# Side-chain edits to a minibinder against QueE

A phenylalanine, set in a loop between a proline and a cysteine, stands out in a site rich in charged residues on 7-carboxy-7-deazaguanine synthase (QueE) from *Hyperthermus butylicus*. The binder is a helical protein of 99 residues. All structures here are computed, and every binding outcome is inferred from them rather than measured.

Target sequence: MSRSARRKTSALNTVLRVVEVFASIQGEGPFTGTYSVFVRLAGCNLRCPFCDTRYAWSLEAGKPLGVEELVEEIARYEPSLVVITGGEPLLQRHPLNSLVEGLESLGLRVQLETNGILPAPARDEQLWRVYHVVSPKDVPVRVPGAKLHPSWVDYARATGRAWFKFLVANEQHVREVAEYVAKLGIPRSRVYIMPLTPEKLDMKELLELHSRIASLAVKWRLNFSPRLHLLVQLP

Starting design: SEFLRLAKIYQRAAERALRRGDYEKAVYYLYLVAELALEKGDLELAIEYLEKAAEIAQRANLRELEARVYELLARVYEALGDKEKAEEYRRKAEEIREG

In silico complex, binder last:
């Protein structure tokens, strides 16, 4: 096969705007507890009032890093999972596909975190083959402009590689999530509810909030996502 | 009660946000306190926190959050049976969203 057959994942721009790279555990969603390297990409298409990573909103917050250099840096950690997050990573879609190609060539497993406003991967993208945790911000938290792109539901159904994670603060929010996912045809096995967690909670407050939302997850037969890294005081 | 414990978590978070000048988070957390109050039928408490949130949002020029607070105030007044106030707050929210 000629190299021209891969042109879309070999973008002319092989540079990513990266805010930070660090090792920790994945504290949220279906891969909770996994030894991970986090790659936080700069830029976001939302300004959520509760965002705890506001320092990643501007593209200018990111340092330009070559994709090959970044792959080498990530590989040195020997991660069990590479978590690509941000801001919104899909704003840097072309060089992101190149990063995914490099990581997969080393046998590294990749998970993307996205707010789902931009479309799900196409079949011919390297991103098609990775795992996705989609965190819609239109329901129940109602961030303006945060409409989930419908292709994410189609992608999840076609591939089985997407899960949907929702921030909730109370039972009415959980009811709204349940109605939303039922309307979209998203099975409960793919749905996580997670506590909307203010910064700087003490351990008693963290546990109380986790306990309440976990109880609601059981009541509503949805999966529960902790924020485990906060409970164990990791980045 | 469980309601009171959760409400205090968000209320204290709002106070911390105010002290550091993060008015966006402060308004959002007060909004969450009001949602909890409404869920438990404590309409007077919901109004108290929403009026505080509205004042902060207005002074800090947080137009989208201000509109959202008015929308919830309209729901609370509808639940209280005050249709005149409910419509007043719906109109206030619409004025902001129409820009």
């Amino acid at each position: 096969m000629s190299r021209s057959a891969r042109r879309k994942t070999s973008a002319l721009n092989t540079v990513l705007r990266v805010v930070e790279v660090f090792a920790s555990i994945q504290g949220e969603g279906p891969f909770t507890g996994t030894y991970s390297v986090f790659v936080r990409l700069a830029g976001c298409n939302l300004r959520c009032p509760f965002c705890d990573t506001r320092y990643a909103w501007s593209l200018e917050a990111g340092k330009p890093l070559g994709v090959e250099e970044l792959v080498e840096e990530i590989a040195r950690y020997e991660p069990s999972l590479v978590v690509i997050t941000g801001g919104e990573p899909l704003l840097q879609r072309h060089p992101l596909n190149s990063l995914v190609e490099g990581l997969e060539s080393l046998g590294l497993r990749v998970q993307l975190e996205t707010n789902g406003i931009l479309p799900a991967p196409a079949r011919d993208e390297q991103l098609w083959r990775v795992y996705h945790v989609v965190s819609p911000k239109d329901v129940p938290v109602r961030v303006p402009g945060a409409k989930l792109h419908p292709s994410w539901v189609d992608y999840a159904r076609a591939t089985g590689r997407a899960w949907f994670k929702f921030l909730v603060a109370n039972e009415q929010h959980v009811r709204e999530v349940a109605e939303y996912v039922a309307k979209l045809g998203i099975p409960r096995s793919r749905v996580y509810i997670m506590p909307l967690t203010p910064e700087k909670l003490d351990m008693k407050e963290l546990l109380e909030l986790h306990s309440r939302i976990a109880s609601l997850a059981v009541k509503w037969r949805l999966n529960f996502s902790p924020r485990l890294h906060l409970l164990v005081q990791l980045p | 009660s469980e309601f009171l414990r959760l409400a205090k978590i968000y209320q204290r978070a709002a106070e911390r946000a105010l002290r550091r000048g993060d008015y966006e988070k402060a308004v959002y957390y007060l909004y969450l306190v009001a949602e909890l109050a409404l869920e438990k039928g404590d309409l007077e408490l919901a109004i108290e926190y929403l009026e505080k949130a509205a004042e902060i949002a207005q002074r800090a020029n947080l137009r989208e959050l201000e509109a959202r607070v008015y929308e919830l105030l309209a729901r609370v007044y509808e639940a209280l049976g005050d249709k005149e106030k409910a419509e007043e707050y719906r109109r206030k929210a619409e004025e902001i969203r129409e820009g």

The binder meets the target through helices 1, 2 and 4. Each variant edits the working design, the best binder so far, and is compared with it.

## Arginine 20 to lysine, leucine 72 to tryptophan

Binder Arg20, in helix 1, forms a salt bridge with target Glu199, while Leu72, in helix 4, has no lasting contact. Predicted binding is slightly impaired, and both edits are dropped. Lys20 loses the bridge and lies near target Lys200, a possible source of repulsion. Trp72 finds no partner.

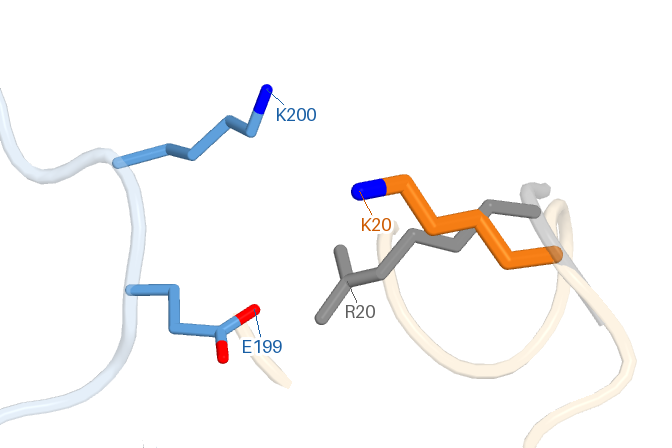
Arginine 20 to lysine, with the old side chain gray, the new one orange, and target Glu199 and Lys200 blue. These views use one predicted model apiece and draw its polar contacts as dashes; the text goes by what most predictions agree on, which may be fewer bonds.

## Glutamate 2 to glutamine, leucine 6 to glutamate

In helix 1, Glu2 pairs with target Arg212, and Leu6 rests against target Leu209 and Arg212. The variant is predicted to bind about as tightly as the working design and is not kept. Gln2 disengages, but Glu6 retains the packing and bridges to Arg212, so one ion pair may replace another.

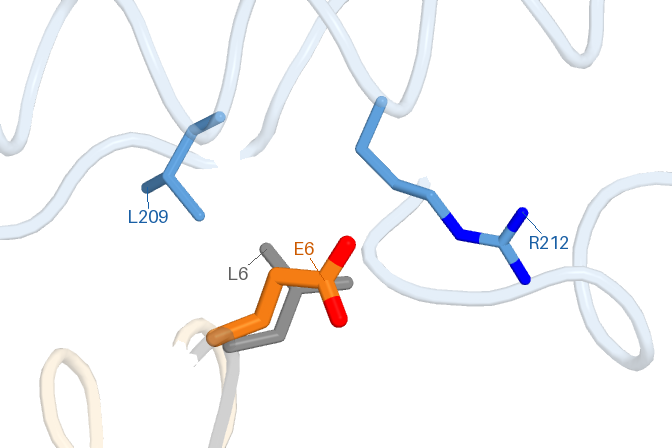
Leucine 6 to glutamate, with target Leu209 and Arg212.

## Arginine 20 to lysine, valine 27 to isoleucine, leucine 38 to glutamate

Arg20 pairs with target Glu199, whereas Val27 and Leu38, in helix 2, make no regular contact. The edits appear slightly detrimental to modelled binding and are discarded. Lys20 only grazes target Glu199 and Lys200, and the other two stay unengaged. The lost bridge or an effect within the binder could be responsible.

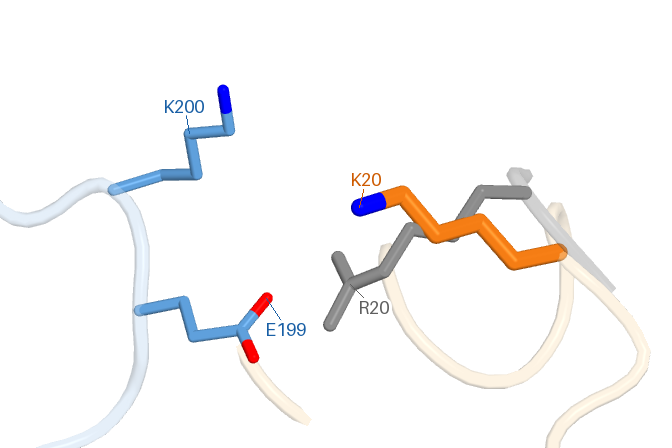
Arginine 20 to lysine, with target Glu199 and Lys200.

## Arginine 20 to lysine, glutamate 71 to glutamine

Arg20, the partner of target Glu199, now changes alongside Glu71, a helix 4 residue without a target partner. The computed verdict is neutral, and the working design stands. Lys20 again approaches target Lys200, suggesting that losing the bridge costs little at most.

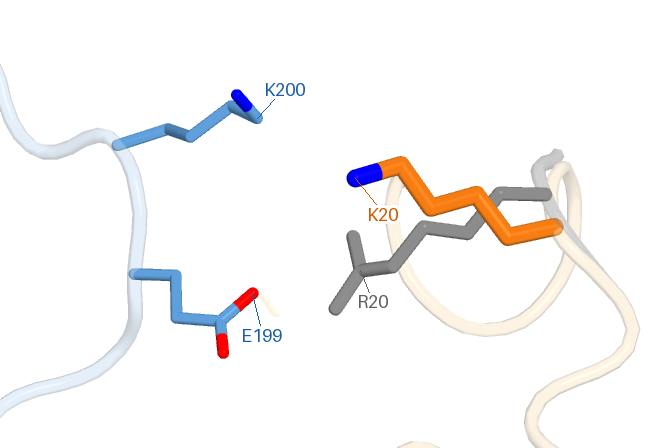
Arginine 20 to lysine, beside target Glu199 and Lys200.

## Arginine 5 to lysine, arginine 20 to lysine

These helix 1 arginines form salt bridges with target Glu208 and Glu199, respectively. Predicted binding is slightly improved, and both edits are carried forward. Lys5 touches Glu208 without bridging, and Lys20 brushes target Lys200. The contacts do not explain the gain.

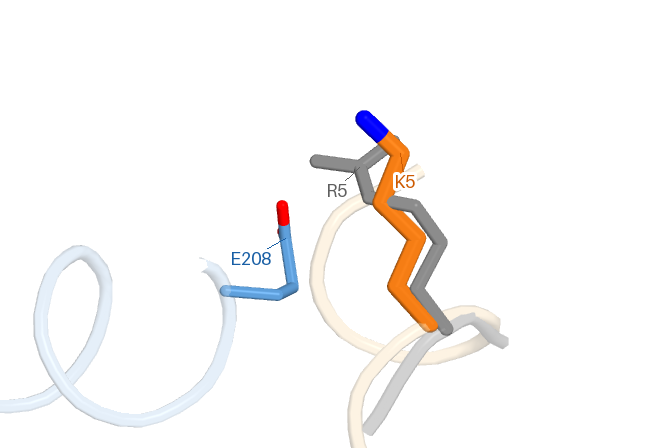
Arginine 5 to lysine, with target Glu208.

## Lysine 5 to arginine, tyrosine 29 to phenylalanine

Lys5 lies against target Glu208, and Tyr29, in helix 2, against target Pro198. The variant is expected to bind slightly less tightly and is set aside. Arg5 regains its bridge and Phe29 keeps the proline contact, but binder Glu2 and Leu36 lose packing. The missing hydroxyl may matter, although it is not tested alone.

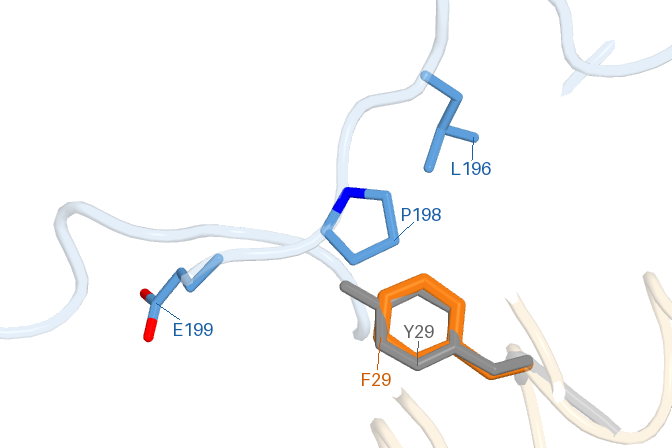
Tyrosine 29 to phenylalanine, with target Leu196, Pro198 and Glu199.

## Phenylalanine 3 to methionine, lysine 5 to arginine

Phe3, in helix 1, has no persistent contact, and Lys5 touches target Glu208. The edits appear inconsequential for predicted binding and are not retained. Met3 skims target Arg212 and Arg5 bridges to Glu208, apparently to little effect.

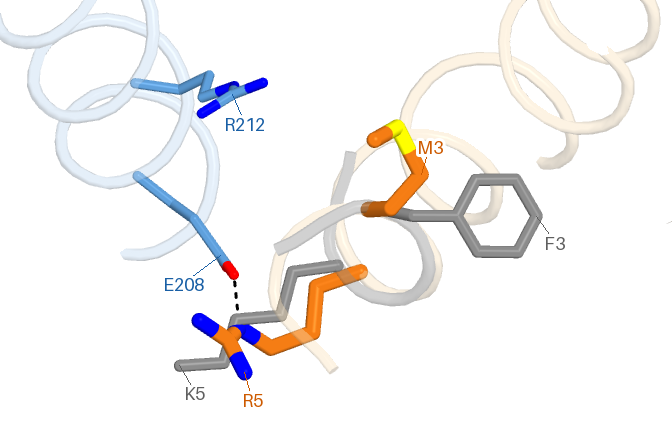
Lysine 5 to arginine and phenylalanine 3 to methionine, with target Glu208 and Arg212.

## Lysine 5 to arginine, glutamate 24 to aspartate

Lys5 touches target Glu208, while Glu24, in helix 2, meets target Pro49 and pairs with target Arg54. The computed verdict is stabilizing for binding, and this becomes the working design. Arg5 restores its bridge, Asp24 keeps both contacts, and binder Asp22 releases Arg54. Since Arg5 brings no evident gain in the preceding variants, a better fit of the shorter acid is the likelier cause.

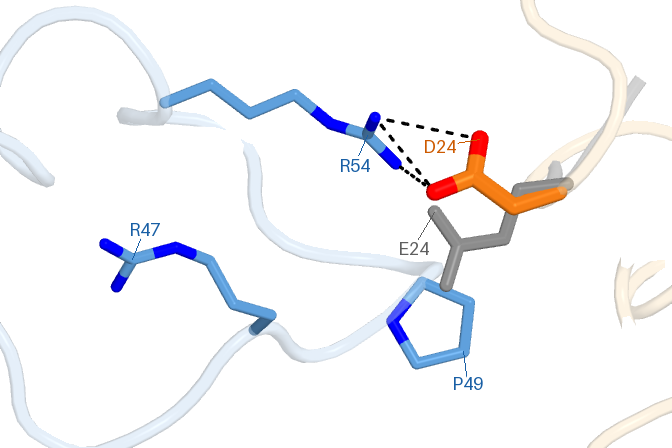
Glutamate 24 to aspartate, with target Arg47, Pro49 and Arg54.

## Aspartate 24 to glutamate, glutamate 71 to aspartate

Asp24 engages target Pro49 and Arg54, while Glu71 has no partner. Modelled binding is impaired, and the edits are dropped. Glu24 scarcely reaches Pro49 and cedes Arg54 to binder Asp22, and Asp71 remains unengaged. The extra methylene at position 24 may fit poorly.

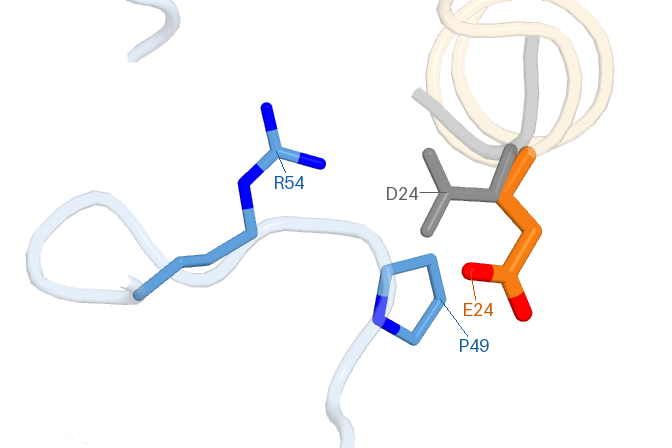
Aspartate 24 to glutamate, with target Pro49 and Arg54.

## Aspartate 24 to glutamate, arginine 68 to glutamate

Asp24 holds target Pro49 and Arg54. Arg68, in helix 4, leans on target Arg142 and hydrogen-bonds to the backbone of target Val141 and Arg142. The variant is predicted to bind less tightly and is discarded. Glu24 lacks the salt bridge, and Glu68 still packs but cannot donate those hydrogen bonds. Either edit could contribute.

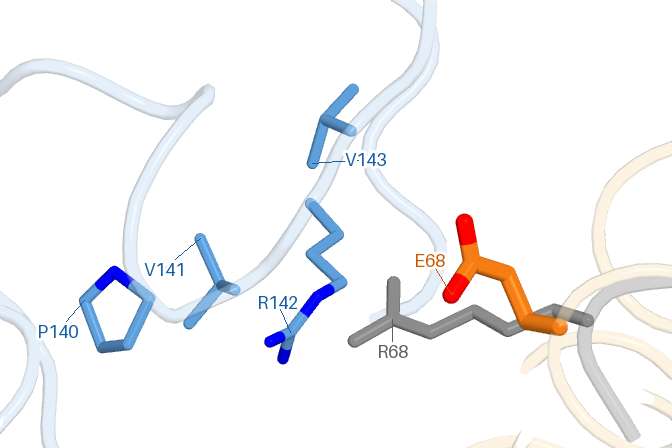
Arginine 68 to glutamate, with target Pro140 through Val143.

## Lysine 8 to glutamate, arginine 68 to leucine, glutamate 71 to aspartate

Arg68 bonds to the backbone of target Val141 and Arg142, while Lys8, in helix 1, and Glu71 lack steady contacts. The edits appear beneficial to predicted binding, and all three are carried forward. Leu68 rests against Arg142 without the hydrogen bonds, and binder Glu35 gains a salt bridge to that arginine. Removing a nearby positive charge may favor this pairing, although no edit is isolated.

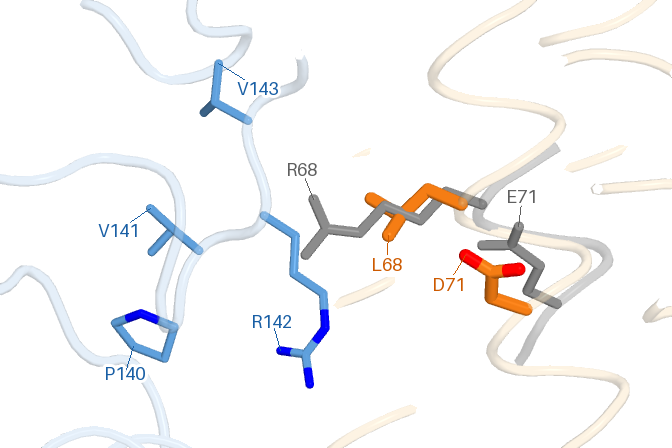
Arginine 68 to leucine and glutamate 71 to aspartate, with target Pro140 through Val143.

## Glutamate 35 to asparagine

Glu35, in helix 2, pairs with target Arg142 and hydrogen-bonds to target Asn170 and His173. The computed verdict is destabilizing for binding, so glutamate stays. Asn35 only grazes target Asn170 and Gln172, and binder Leu36, Glu39 and Leu65 also lose contacts. A shorter, neutral side chain probably lacks the reach and charge this network needs.

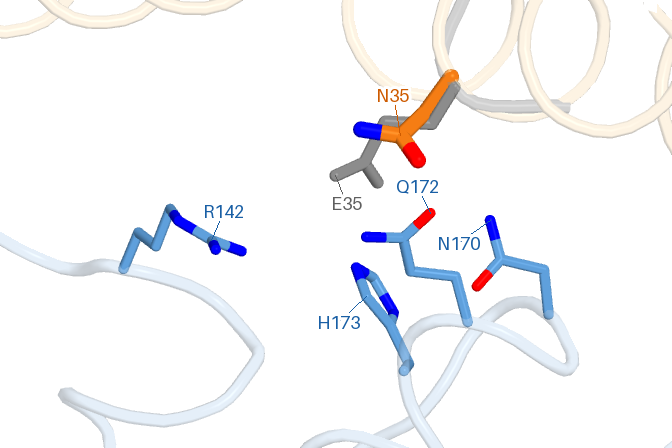
Glutamate 35 to asparagine, with target Arg142, Asn170, Gln172 and His173.

## Aspartate 24 to isoleucine

Asp24 touches target Pro49 and bridges to target Arg54. Predicted binding is essentially unchanged, and aspartate stays. Ile24 keeps the proline contact, binder Asp22 takes over Arg54, and binder Lys25 gains contacts with target Phe50 and Asp52. These neighbors may compensate for the missing charge.

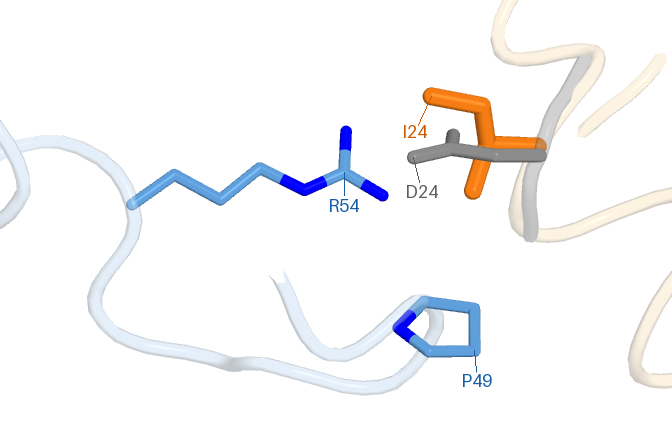
Aspartate 24 to isoleucine, with target Pro49 and Arg54.

## Glutamate 8 to lysine, lysine 20 to arginine

Glu8 has no target partner, and Lys20 lightly touches target Glu199. The variant is expected to bind about as tightly as the working design and is not adopted. Lys8 is unengaged and Arg20 merely brushes Glu199, suggesting that neither position contributes much.

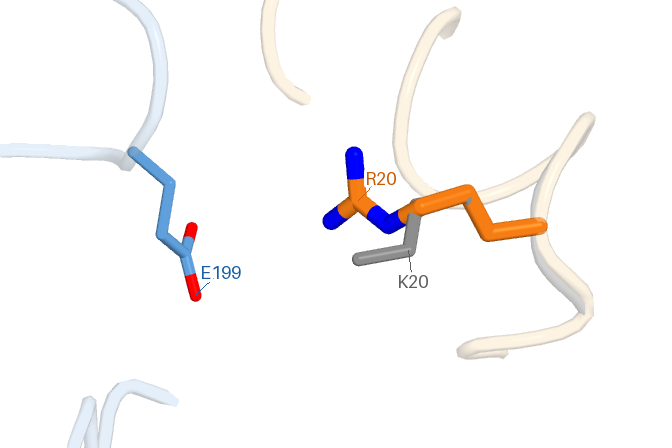
Lysine 20 to arginine, with target Glu199.

## Glutamate 15 to lysine

Glu15, in helix 1, makes no lasting target contact. The edit appears inconsequential for modelled binding and is not kept. Lys15 is equally detached, which probably explains why the charge reversal is tolerated.

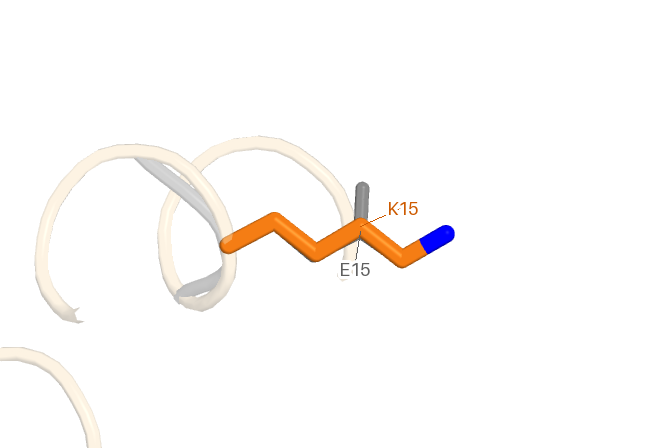
Glutamate 15 to lysine, with no target residue near enough to draw.

## The resulting design

The best design carries lysine 8 to glutamate, arginine 20 to lysine, glutamate 24 to aspartate, arginine 68 to leucine and glutamate 71 to aspartate. Its predicted binding is far better than that of the start, and its interface is modelled with confidence.

Final design: SEFLRLAEIYQRAAERALRKGDYDKAVYYLYLVAELALEKGDLELAIEYLEKAAEIAQRANLRELEALVYDLLARVYEALGDKEKAEEYRRKAEEIREG

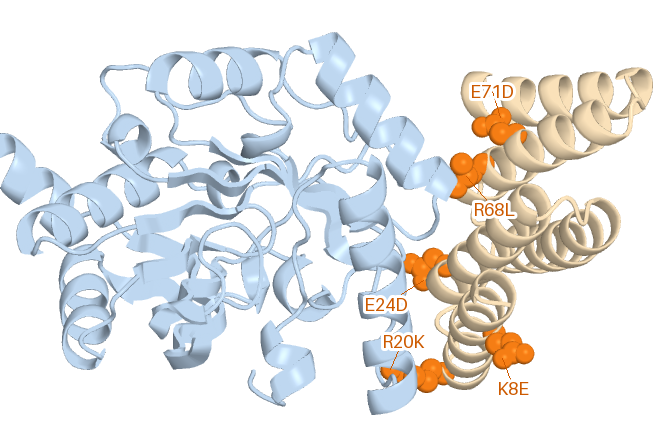
The final complex, with the target pale blue, the binder pale orange and the changed side chains as orange spheres.

## What the predictions favor

The modelled interface rests on nonpolar and aromatic side chains. Binder Leu6 and Ile9 meet target Leu209 and Leu201, while binder Tyr10, Tyr29 and Leu32 cover target Ala169, Leu196 and Pro198. Binder Tyr28 lies against target Pro49 and Phe50. Most of these positions are not varied, so their roles are inferred from structure alone.

The clearest preference is for glutamate at binder position 35, reaching target Arg142, Asn170 and His173. At position 24, aspartate and isoleucine fare alike beside target Pro49. At position 68, the predictions lean toward leucine against target Arg142, although it is tested only with other edits. Binder positions 5 and 20 accept either lysine or arginine with little consequence, and positions 8 and 15 tolerate charge reversal.

The predictions argue against a short, neutral amide at position 35. More tentatively, because those edits come in combinations, they disfavor glutamate at positions 24 and 68 and the loss of the Tyr29 hydroxyl.